Client: The target is a DUF3572 family protein from Alphaproteobacteria, possibly just one domain of it.

Target sequence: MVSSFCAYSLIFFQGLISRMTQGSIKNSDEAETLALEVLQFVLADEVLQGRFMSITGITPIDFRQAVHEKEFLGGVLDFLLGNETDLLKFCEEYQIDPEQPSIARRLLPGYTNSD

Starting minibinder: NSFLRRMLIINKDEFKEFMEEAKKGGSAEMVLYDDDDVAVKMKADNGRVEIYLIEDGKERKVFEIELYTEEEKKEFLFALYEAIAEAWEIAESR

Modelled complex:
């Protein structure tokens, strides 16, 4: 009867609500998780990976320790935020509001509000 | 000849599919880093996720977790990057 259609609508609606309530990054732990996802985005692209390695000068030993440091993760967000094309591509692929990476950046140490 | 190797080529769709399957308690497997002699492999089954370092055809489990919460997701990502870093160190030493 109509109950099967209602069940499908409820399942879809609950999925939509869950995605909507995950919209805003609120604390440093969530900012760290986003930065780790950004890092995966960077390392999965040969061009981005090359630029990241060139800018940071990071070595394998340094990388192992760095991924646990909030200041490094803030730098990963800075790398993404410094190139609008990459930022928009990341946000499209992860279906994240383009404002979220900058919000996350302010929740991690090392942020400098110039001007 | 490490300058010709790609350190980390992750199929983004494959990684997303792996993570979704792992959250559902299903089974999945993928390789994230594959150099002739070194690779990082992940396996998911029944809510458990494992990370393996493969060196010269020999697998070594380096991490495992039951993946249910966002905190466990963060811990898993940390362990993944540690495994990738170890694989990278091995590749650079050759």
């Amino acid at each position: 009867m109509v109950s099967s259609f209602c069940a499908y609508s409820l399942i879809f609606f609950q999925g939509l609500i869950s995605r909507m309530t995950q919209g805003s990054i609120k604390n440093s732990d969530e900012a760290e998780t986003l930065a780790l996802e950004v890092l995966q985005f960077v390392l999965a692209d040969e061009v981005l990976q090359g630029r990241f390695m060139s800018i940071t000068g990071i070595t394998p030993i340094d990388f192992r320790q760095a991924v646990h440091e909030k200041e490094f993760l803030g730098g990963v967000l800075d790398f993404l935020l410094g190139n609008e094309t990459d930022l928009l591509k990341f946000c499209e692929e992860y279906q994240i509001d383009p404002e979220q990476p900058s919000i996350a950046r302010r929740l991690l140490p090392g942020y400098t509000n110039s001007d | 000849n490490s300058f010709l190797r790609r350190m980390l080529i992750i199929n983004k769709d494959e990684f997303k599919e792996f993570m979704e399957e792992a959250k559902k308690g299903g089974s999945a497997e993928m390789v994230l880093y594959d150099d002739d002699d070194v690779a990082v492999k992940m396996k998911a089954d029944n809510g458990r996720v494992e990370i393996y370092l493969i060196e010269d055809g020999k697998e070594r489990k380096v991490f495992e977790i039951e993946l249910y919460t966002e905190e466990e997701k963060k811990e898993f990502l940390f362990a993944l990057y540690e495994a990738i870093a170890e694989a990278w160190e091995i590749a650079e030493s050759r």

How does the binder sit?

Consultant: All structures and effects on binding here come from computation, not experiment. The binder leans mainly on its third helix. Its Leu77, Phe78, Tyr81, Ala85 and Trp88 cover a largely hydrophobic stretch of the target, including Leu36, Leu39, Pro60, Phe63 and Val67. Salt bridges join binder Lys73 to target Glu37, binder Lys74 to target Asp29 and Glu32, and binder Glu89 to target Arg64. The first two helices and their connecting loop add contacts around target Gln40 to Ala44. Each edit is made to the template, the best binder so far.

Client: What does Arg6Pro do in the first helix?

Consultant: Predicted binding stays about level, so the template stands. Arg6 has no stable target contact, and proline only grazes target Gln49, which suggests little depends on this side chain.

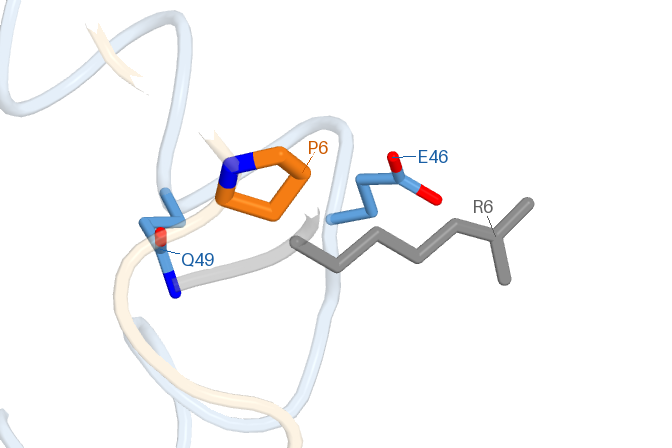
Arg6Pro near target Glu46 and Gln49, with the old side chain gray, the new one orange and target residues blue. The close-ups each come from a single predicted structure, whose polar contacts are dashed; the discussion ignores those that don't recur across predictions.

Client: And Glu86Gln, in the third helix?

Consultant: It makes little difference in silico and is not kept. Glutamate brushes target Arg64, while neutral glutamine rests against it. The pose shifts and binder Glu82 gains a salt bridge to that arginine, with no net benefit.

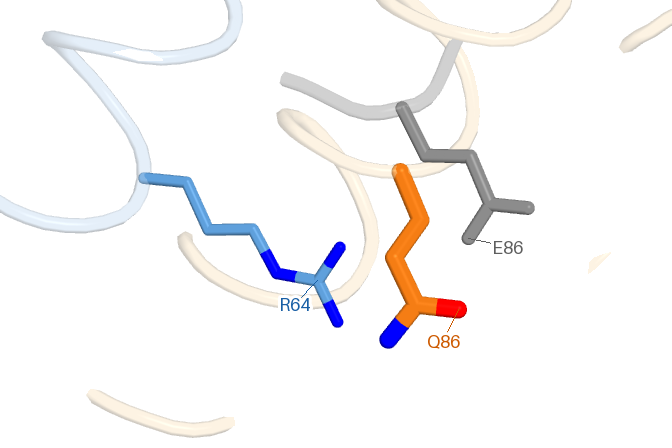
Glu86Gln beside target Arg64.

Client: What about Lys12Glu with Glu82Tyr?

Consultant: This design underperforms badly in silico and is dropped. No reliable pose emerges. In the second helix, Lys12 touches target Phe41 and pairs with target Glu93, which glutamate could repel. Tyrosine may also disrupt binder Glu82's hydrogen bond to target His68. Either edit could be responsible.

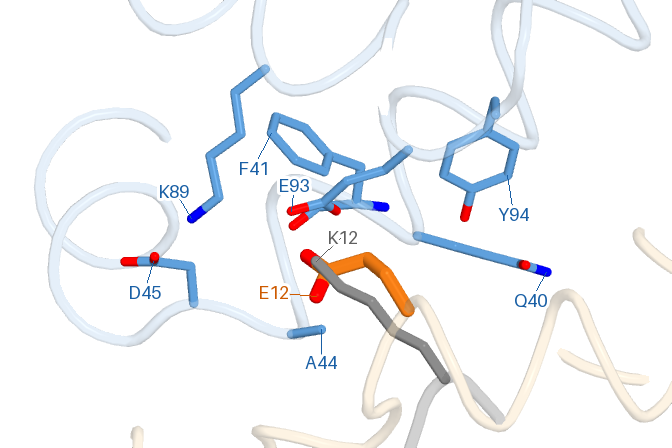
Lys12Glu among target Phe41, Lys89 and Glu93.

Client: How does Tyr81Glu fare?

Consultant: The modelled interaction gets far weaker, leaving no trustworthy pose and the template unchanged. Tyr81 lies against target Leu36, Leu39, Leu43, Phe63 and Val67, and hydrogen-bonds to the target backbone at Leu36 and Gln40. Putting a charge in this oily pocket probably costs too much lost hydration.

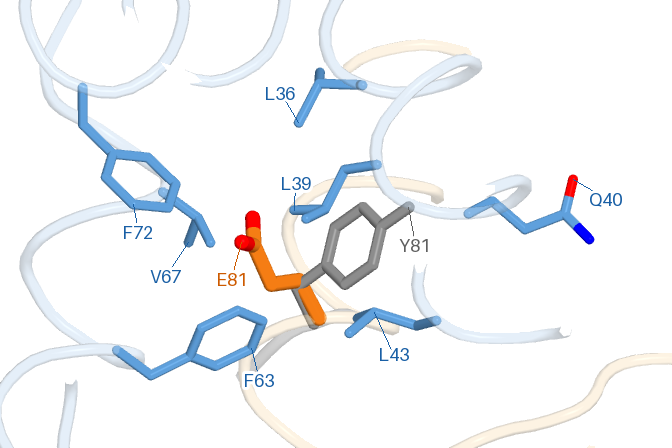
Tyr81Glu overlaid on the template's pose, among target Leu36, Leu39, Phe63 and Val67.

Client: And Phe78Glu, a turn earlier on that helix?

Consultant: It is a better predicted binder and becomes the template. Phenylalanine touches target Leu36, Val67 and His68; glutamate keeps only His68 and sits near the like-charged target Glu32. Elsewhere, binder Lys12 settles against target Glu93, while binder Ala85 leaves target Phe63. These contacts don't readily explain the gain.

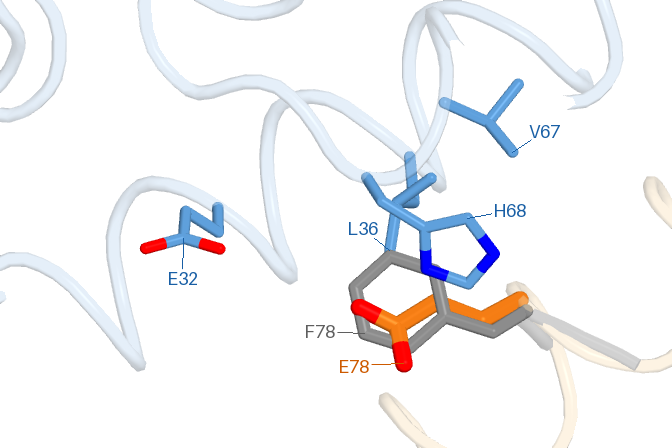
Phe78Glu with target Glu32, Leu36, Val67 and His68.

Client: What comes of Lys73Asn plus Ala85Ile?

Consultant: The pair is a much poorer predicted binder, with no dependable pose, and is discarded. Asparagine cannot reproduce Lys73's salt bridge to target Glu37, and branched isoleucine may crowd the spot where Ala85 meets target Arg64. Their effects can't be separated.

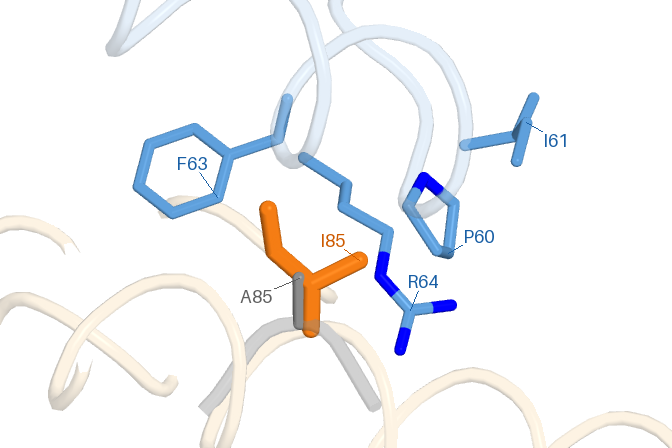
Ala85Ile superimposed on the template's pose, near target Pro60, Phe63 and Arg64.

Client: How about Lys16Leu with Tyr81Phe?

Consultant: Together they outperform the template in silico, and both carry forward. In the second helix, Lys16 only skims target Glu93, whereas leucine lies against target Tyr94. Phe81 gives up tyrosine's hydrogen bonds but still nestles among target Leu36, Leu39, Phe63 and Val67. The hydroxyl appears dispensable, though neither edit can take sole credit.

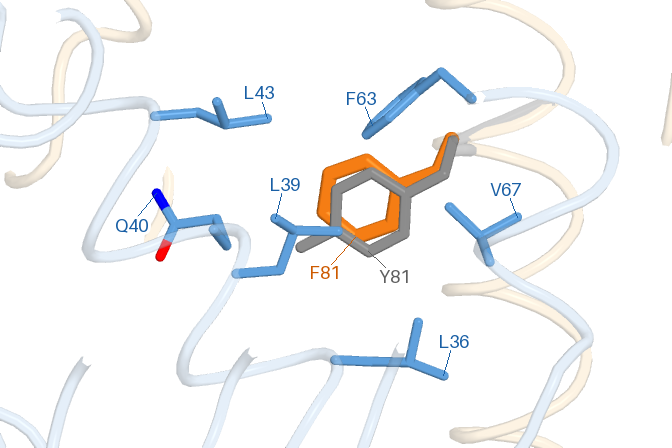
Tyr81Phe among target Leu36, Leu39, Phe63 and Val67, with the old binder laid onto the new pose.

Client: What happens with Phe81Asn?

Consultant: Predicted binding falls sharply, so phenylalanine stays. No credible pose remains. Small, polar asparagine presumably cannot fill the space the ring occupies between target Leu36, Leu39 and Phe63.

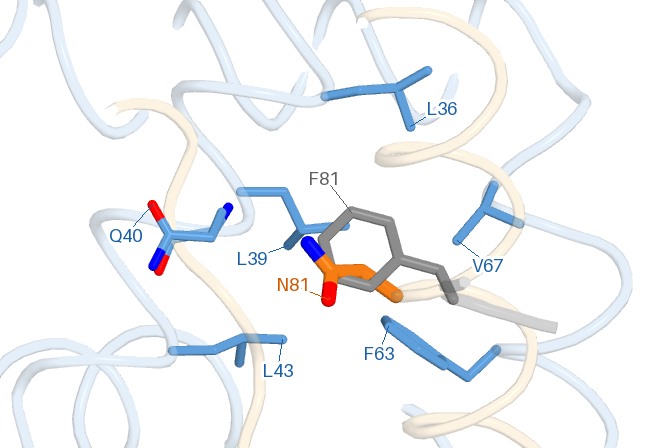
Phe81Asn placed on the template's pose, among target Leu36, Leu39 and Phe63.

Client: And Leu4Ile, in the first helix?

Consultant: The modelled interaction hardly changes, and the template holds. Leucine touches target Met53, while isoleucine finds no lasting partner, so that contact seems to contribute little.

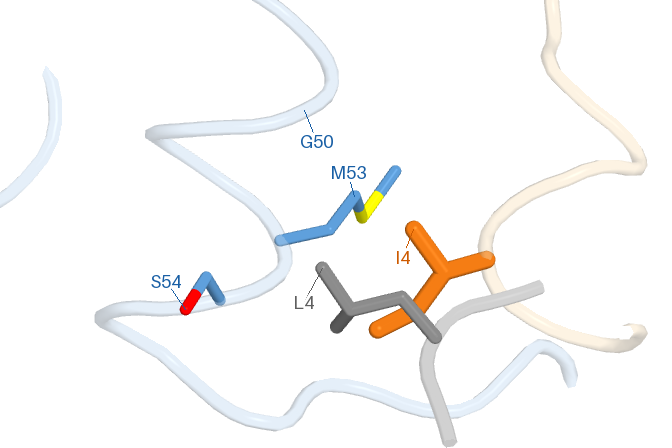
Leu4Ile near target Gly50, Met53 and Ser54.

Client: What does Leu77Asp do?

Consultant: It underperforms heavily in silico and is set aside. Leu77 rests on target Leu36, and with aspartate no convincing pose forms. The edit probably trades hydrophobic packing for an unwelcome negative charge near target Glu37.

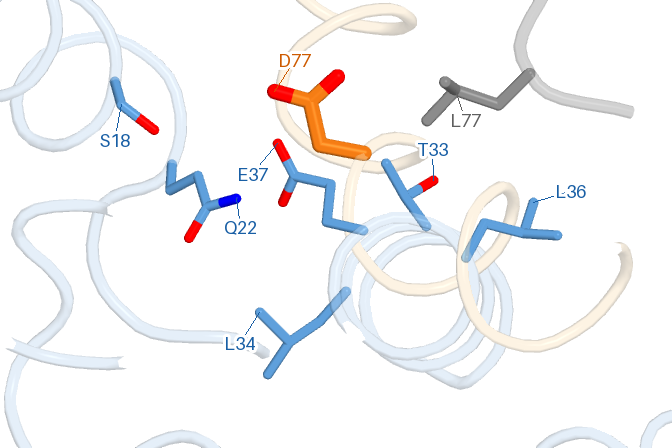
Leu77Asp overlaid on the template's pose, near target Thr33, Leu36 and Glu37.

Client: And Phe81Gln combined with Trp88Phe?

Consultant: The modelled interaction gets much weaker, and the pair is not adopted. The pose is uncertain. Glutamine puts a polar amide in the pocket around target Leu36, while phenylalanine shrinks the ring covering target Thr59, Pro60 and Phe63. The earlier polar replacements make binder position 81 the likelier cause.

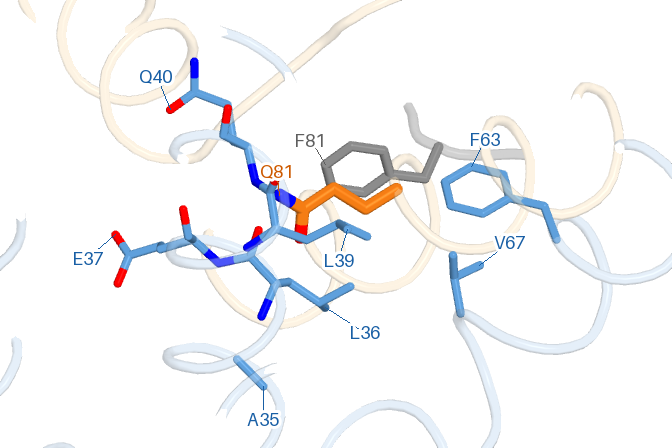
Phe81Gln set on the template's pose, among target Leu36, Leu39, Gln40 and Phe63.

Client: How does Glu92Lys do, near the third helix's end?

Consultant: It is a poorer predicted binder, so glutamate stays. Glu92 touches target Pro60; lysine makes no consistent contact. Binder Trp88 slips from target Thr59 and Phe63 toward Ile61, and binder Glu86 loses a salt bridge to target Arg64. Despite some new contacts, the charge reversal may unsettle this end.

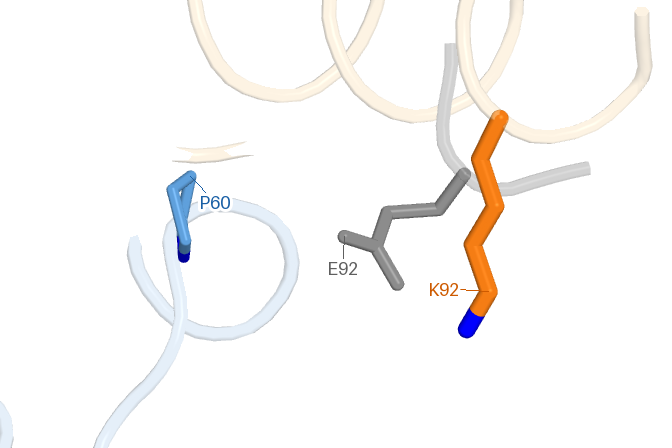
Glu92Lys beside target Pro60.

Client: What about Glu82Asp?

Consultant: The two are roughly tied in silico, and the template remains. Both acids touch and hydrogen-bond to target His68, so the shorter side chain apparently reaches well enough.

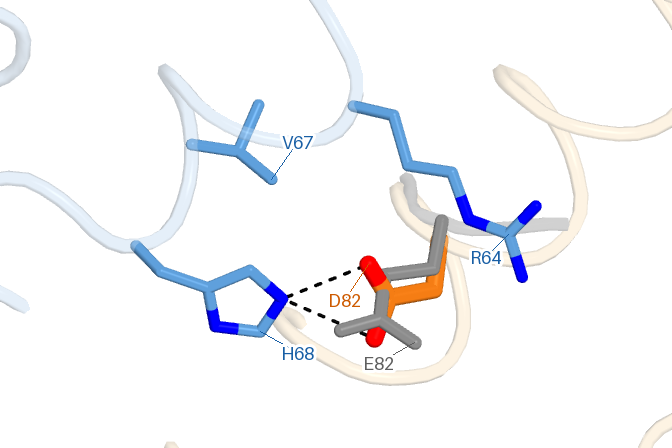
Glu82Asp with target Arg64, Val67 and His68.

Client: And Ala85Ser?

Consultant: The modelled interaction gets stronger, making this the new template. Alanine touches target Phe63 and Arg64. Serine keeps the Arg64 contact and hydrogen-bonds to the target backbone at Pro60 and Ile61. Adding those bonds with little extra bulk plausibly outweighs losses elsewhere, including binder Glu86's salt bridge to target Arg64.

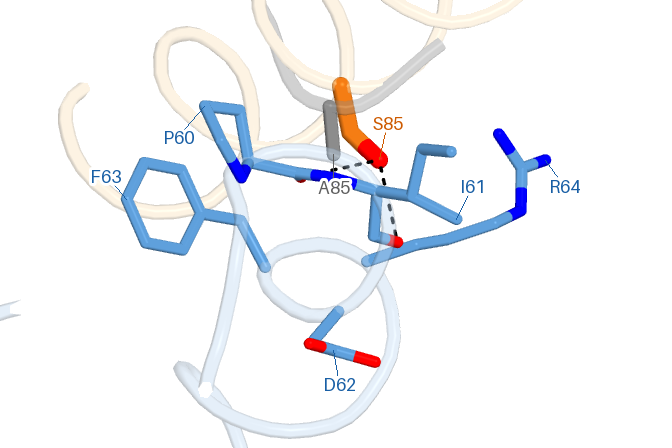
Ala85Ser with target Pro60, Ile61, Phe63 and Arg64.

Client: What is the effect of Lys74Met?

Consultant: This is a far poorer predicted binder, without a reliable pose, and lysine is retained. Lys74 forms salt bridges with target Asp29 and Glu32. Methionine is similarly long but neutral, which suggests this acidic patch needs the positive charge.

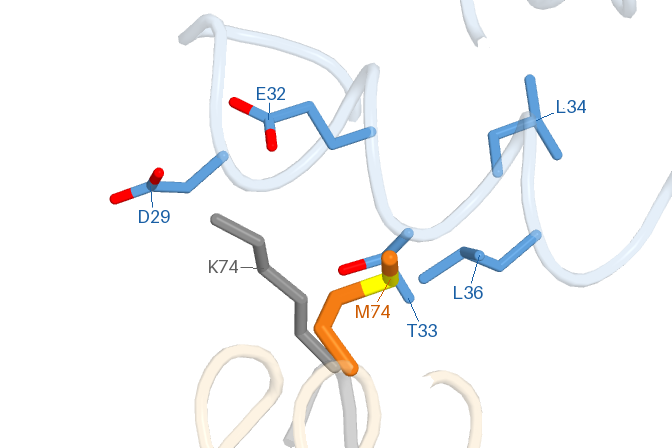
Lys74Met superimposed on the template's pose, near target Asp29 and Glu32.

Client: How about Lys12Asn with Trp88Phe?

Consultant: This design outperforms the template in silico and replaces it. Asn12 exchanges lysine's salt bridge to target Glu93 for hydrogen bonds to target Glu93 and Tyr94, still touching target Ala44. Phe88 covers target Pro60 and Ile61 as tryptophan does. The new bonds may explain the gain, but neither edit is tested alone.

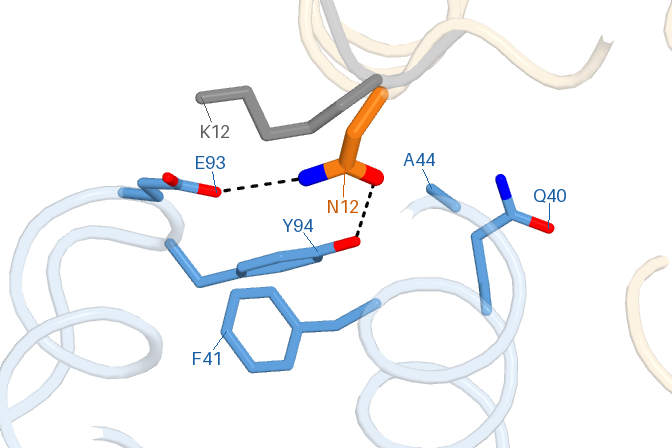
Lys12Asn with target Ala44, Glu93 and Tyr94.

Client: What does Phe81Glu do in this setting?

Consultant: The modelled interaction weakens drastically, and the edit is rejected. No dependable pose appears. As when it replaces tyrosine, glutamate seems ill suited to the pocket lined by target Leu36, Leu39, Leu43, Phe63 and Val67.

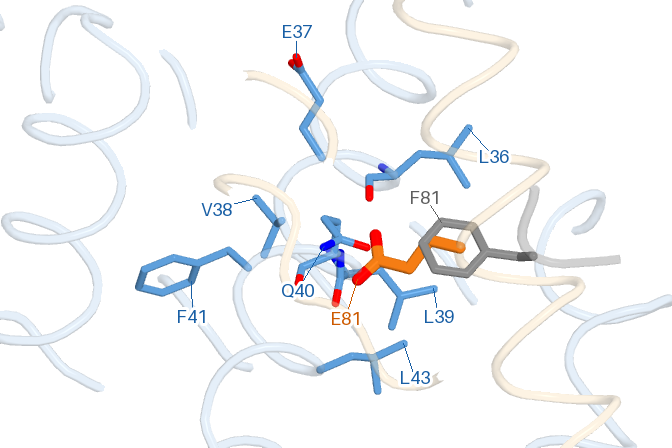
Phe81Glu laid onto the template's pose, near target Leu36, Leu39 and Leu43.

Client: And Ser85Arg?

Consultant: It underperforms by a wide margin in silico, so serine stays. Arginine touches target Pro60, Ile61 and Arg64, but loses serine's backbone hydrogen bonds and brings like charge close to Arg64. Binder Glu82's hydrogen bond to target His68 and binder Glu89's salt bridge to target Arg64 also disappear. Both bulk and repulsion probably contribute.

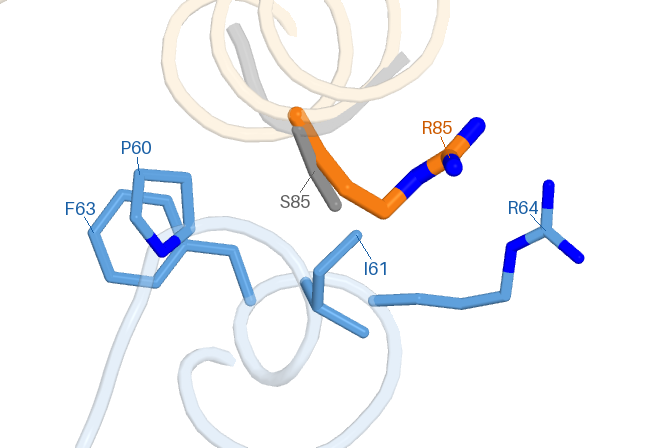
Ser85Arg with target Pro60, Ile61 and Arg64.

Client: What about Ile10Leu, in the connecting loop?

Consultant: Predicted binding is essentially unchanged, and the edit is not kept. Isoleucine just grazes target Ala44, while leucine lies against target Leu43 and Ala44. The extra packing brings no evident advantage.

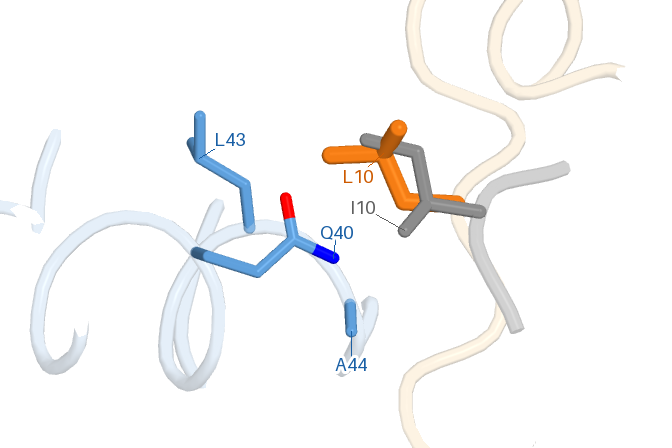
Ile10Leu near target Gln40, Leu43 and Ala44.

Client: Which design comes out best overall?

Consultant: The one carrying Lys12Asn, Lys16Leu, Phe78Glu, Tyr81Phe, Ala85Ser and Trp88Phe. It is a far better predicted binder than the start, and its interface is modelled with confidence.

Its sequence: NSFLRRMLIINNDEFLEFMEEAKKGGSAEMVLYDDDDVAVKMKADNGRVEIYLIEDGKERKVFEIELYTEEEKKEFLEALFEAISEAFEIAESR

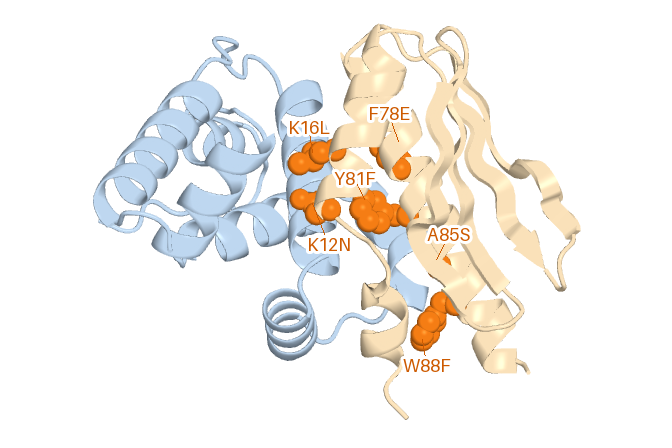
The whole final complex, with the target pale blue, the binder pale orange and side chains that differ from the start as orange spheres.

Client: So what does this target want from a binder?

Consultant: The predictions favor a third helix with an aromatic ring at binder position 81, filling the pocket of target Leu36, Leu39, Phe63 and Val67, and hydrophobic Leu77 alongside. They favor positive Lys74 facing target Asp29 and Glu32, and small Ser85 bonding to the target backbone at Pro60 and Ile61. Binder position 78 does better with glutamate than phenylalanine, for unclear reasons, and either acid at 82 serves target His68.

Binder Asn12 and Leu16 against target Glu93 and Tyr94, and Phe88 over target Pro60, are supported only as parts of paired edits. The changes tried at binder positions 4, 6, 10 and 86 matter little. The models argue against acids or amides at binder position 81, aspartate at 77, losing the charge at 74, lysine at 92, and a bulky positive side chain at 85 beside target Arg64.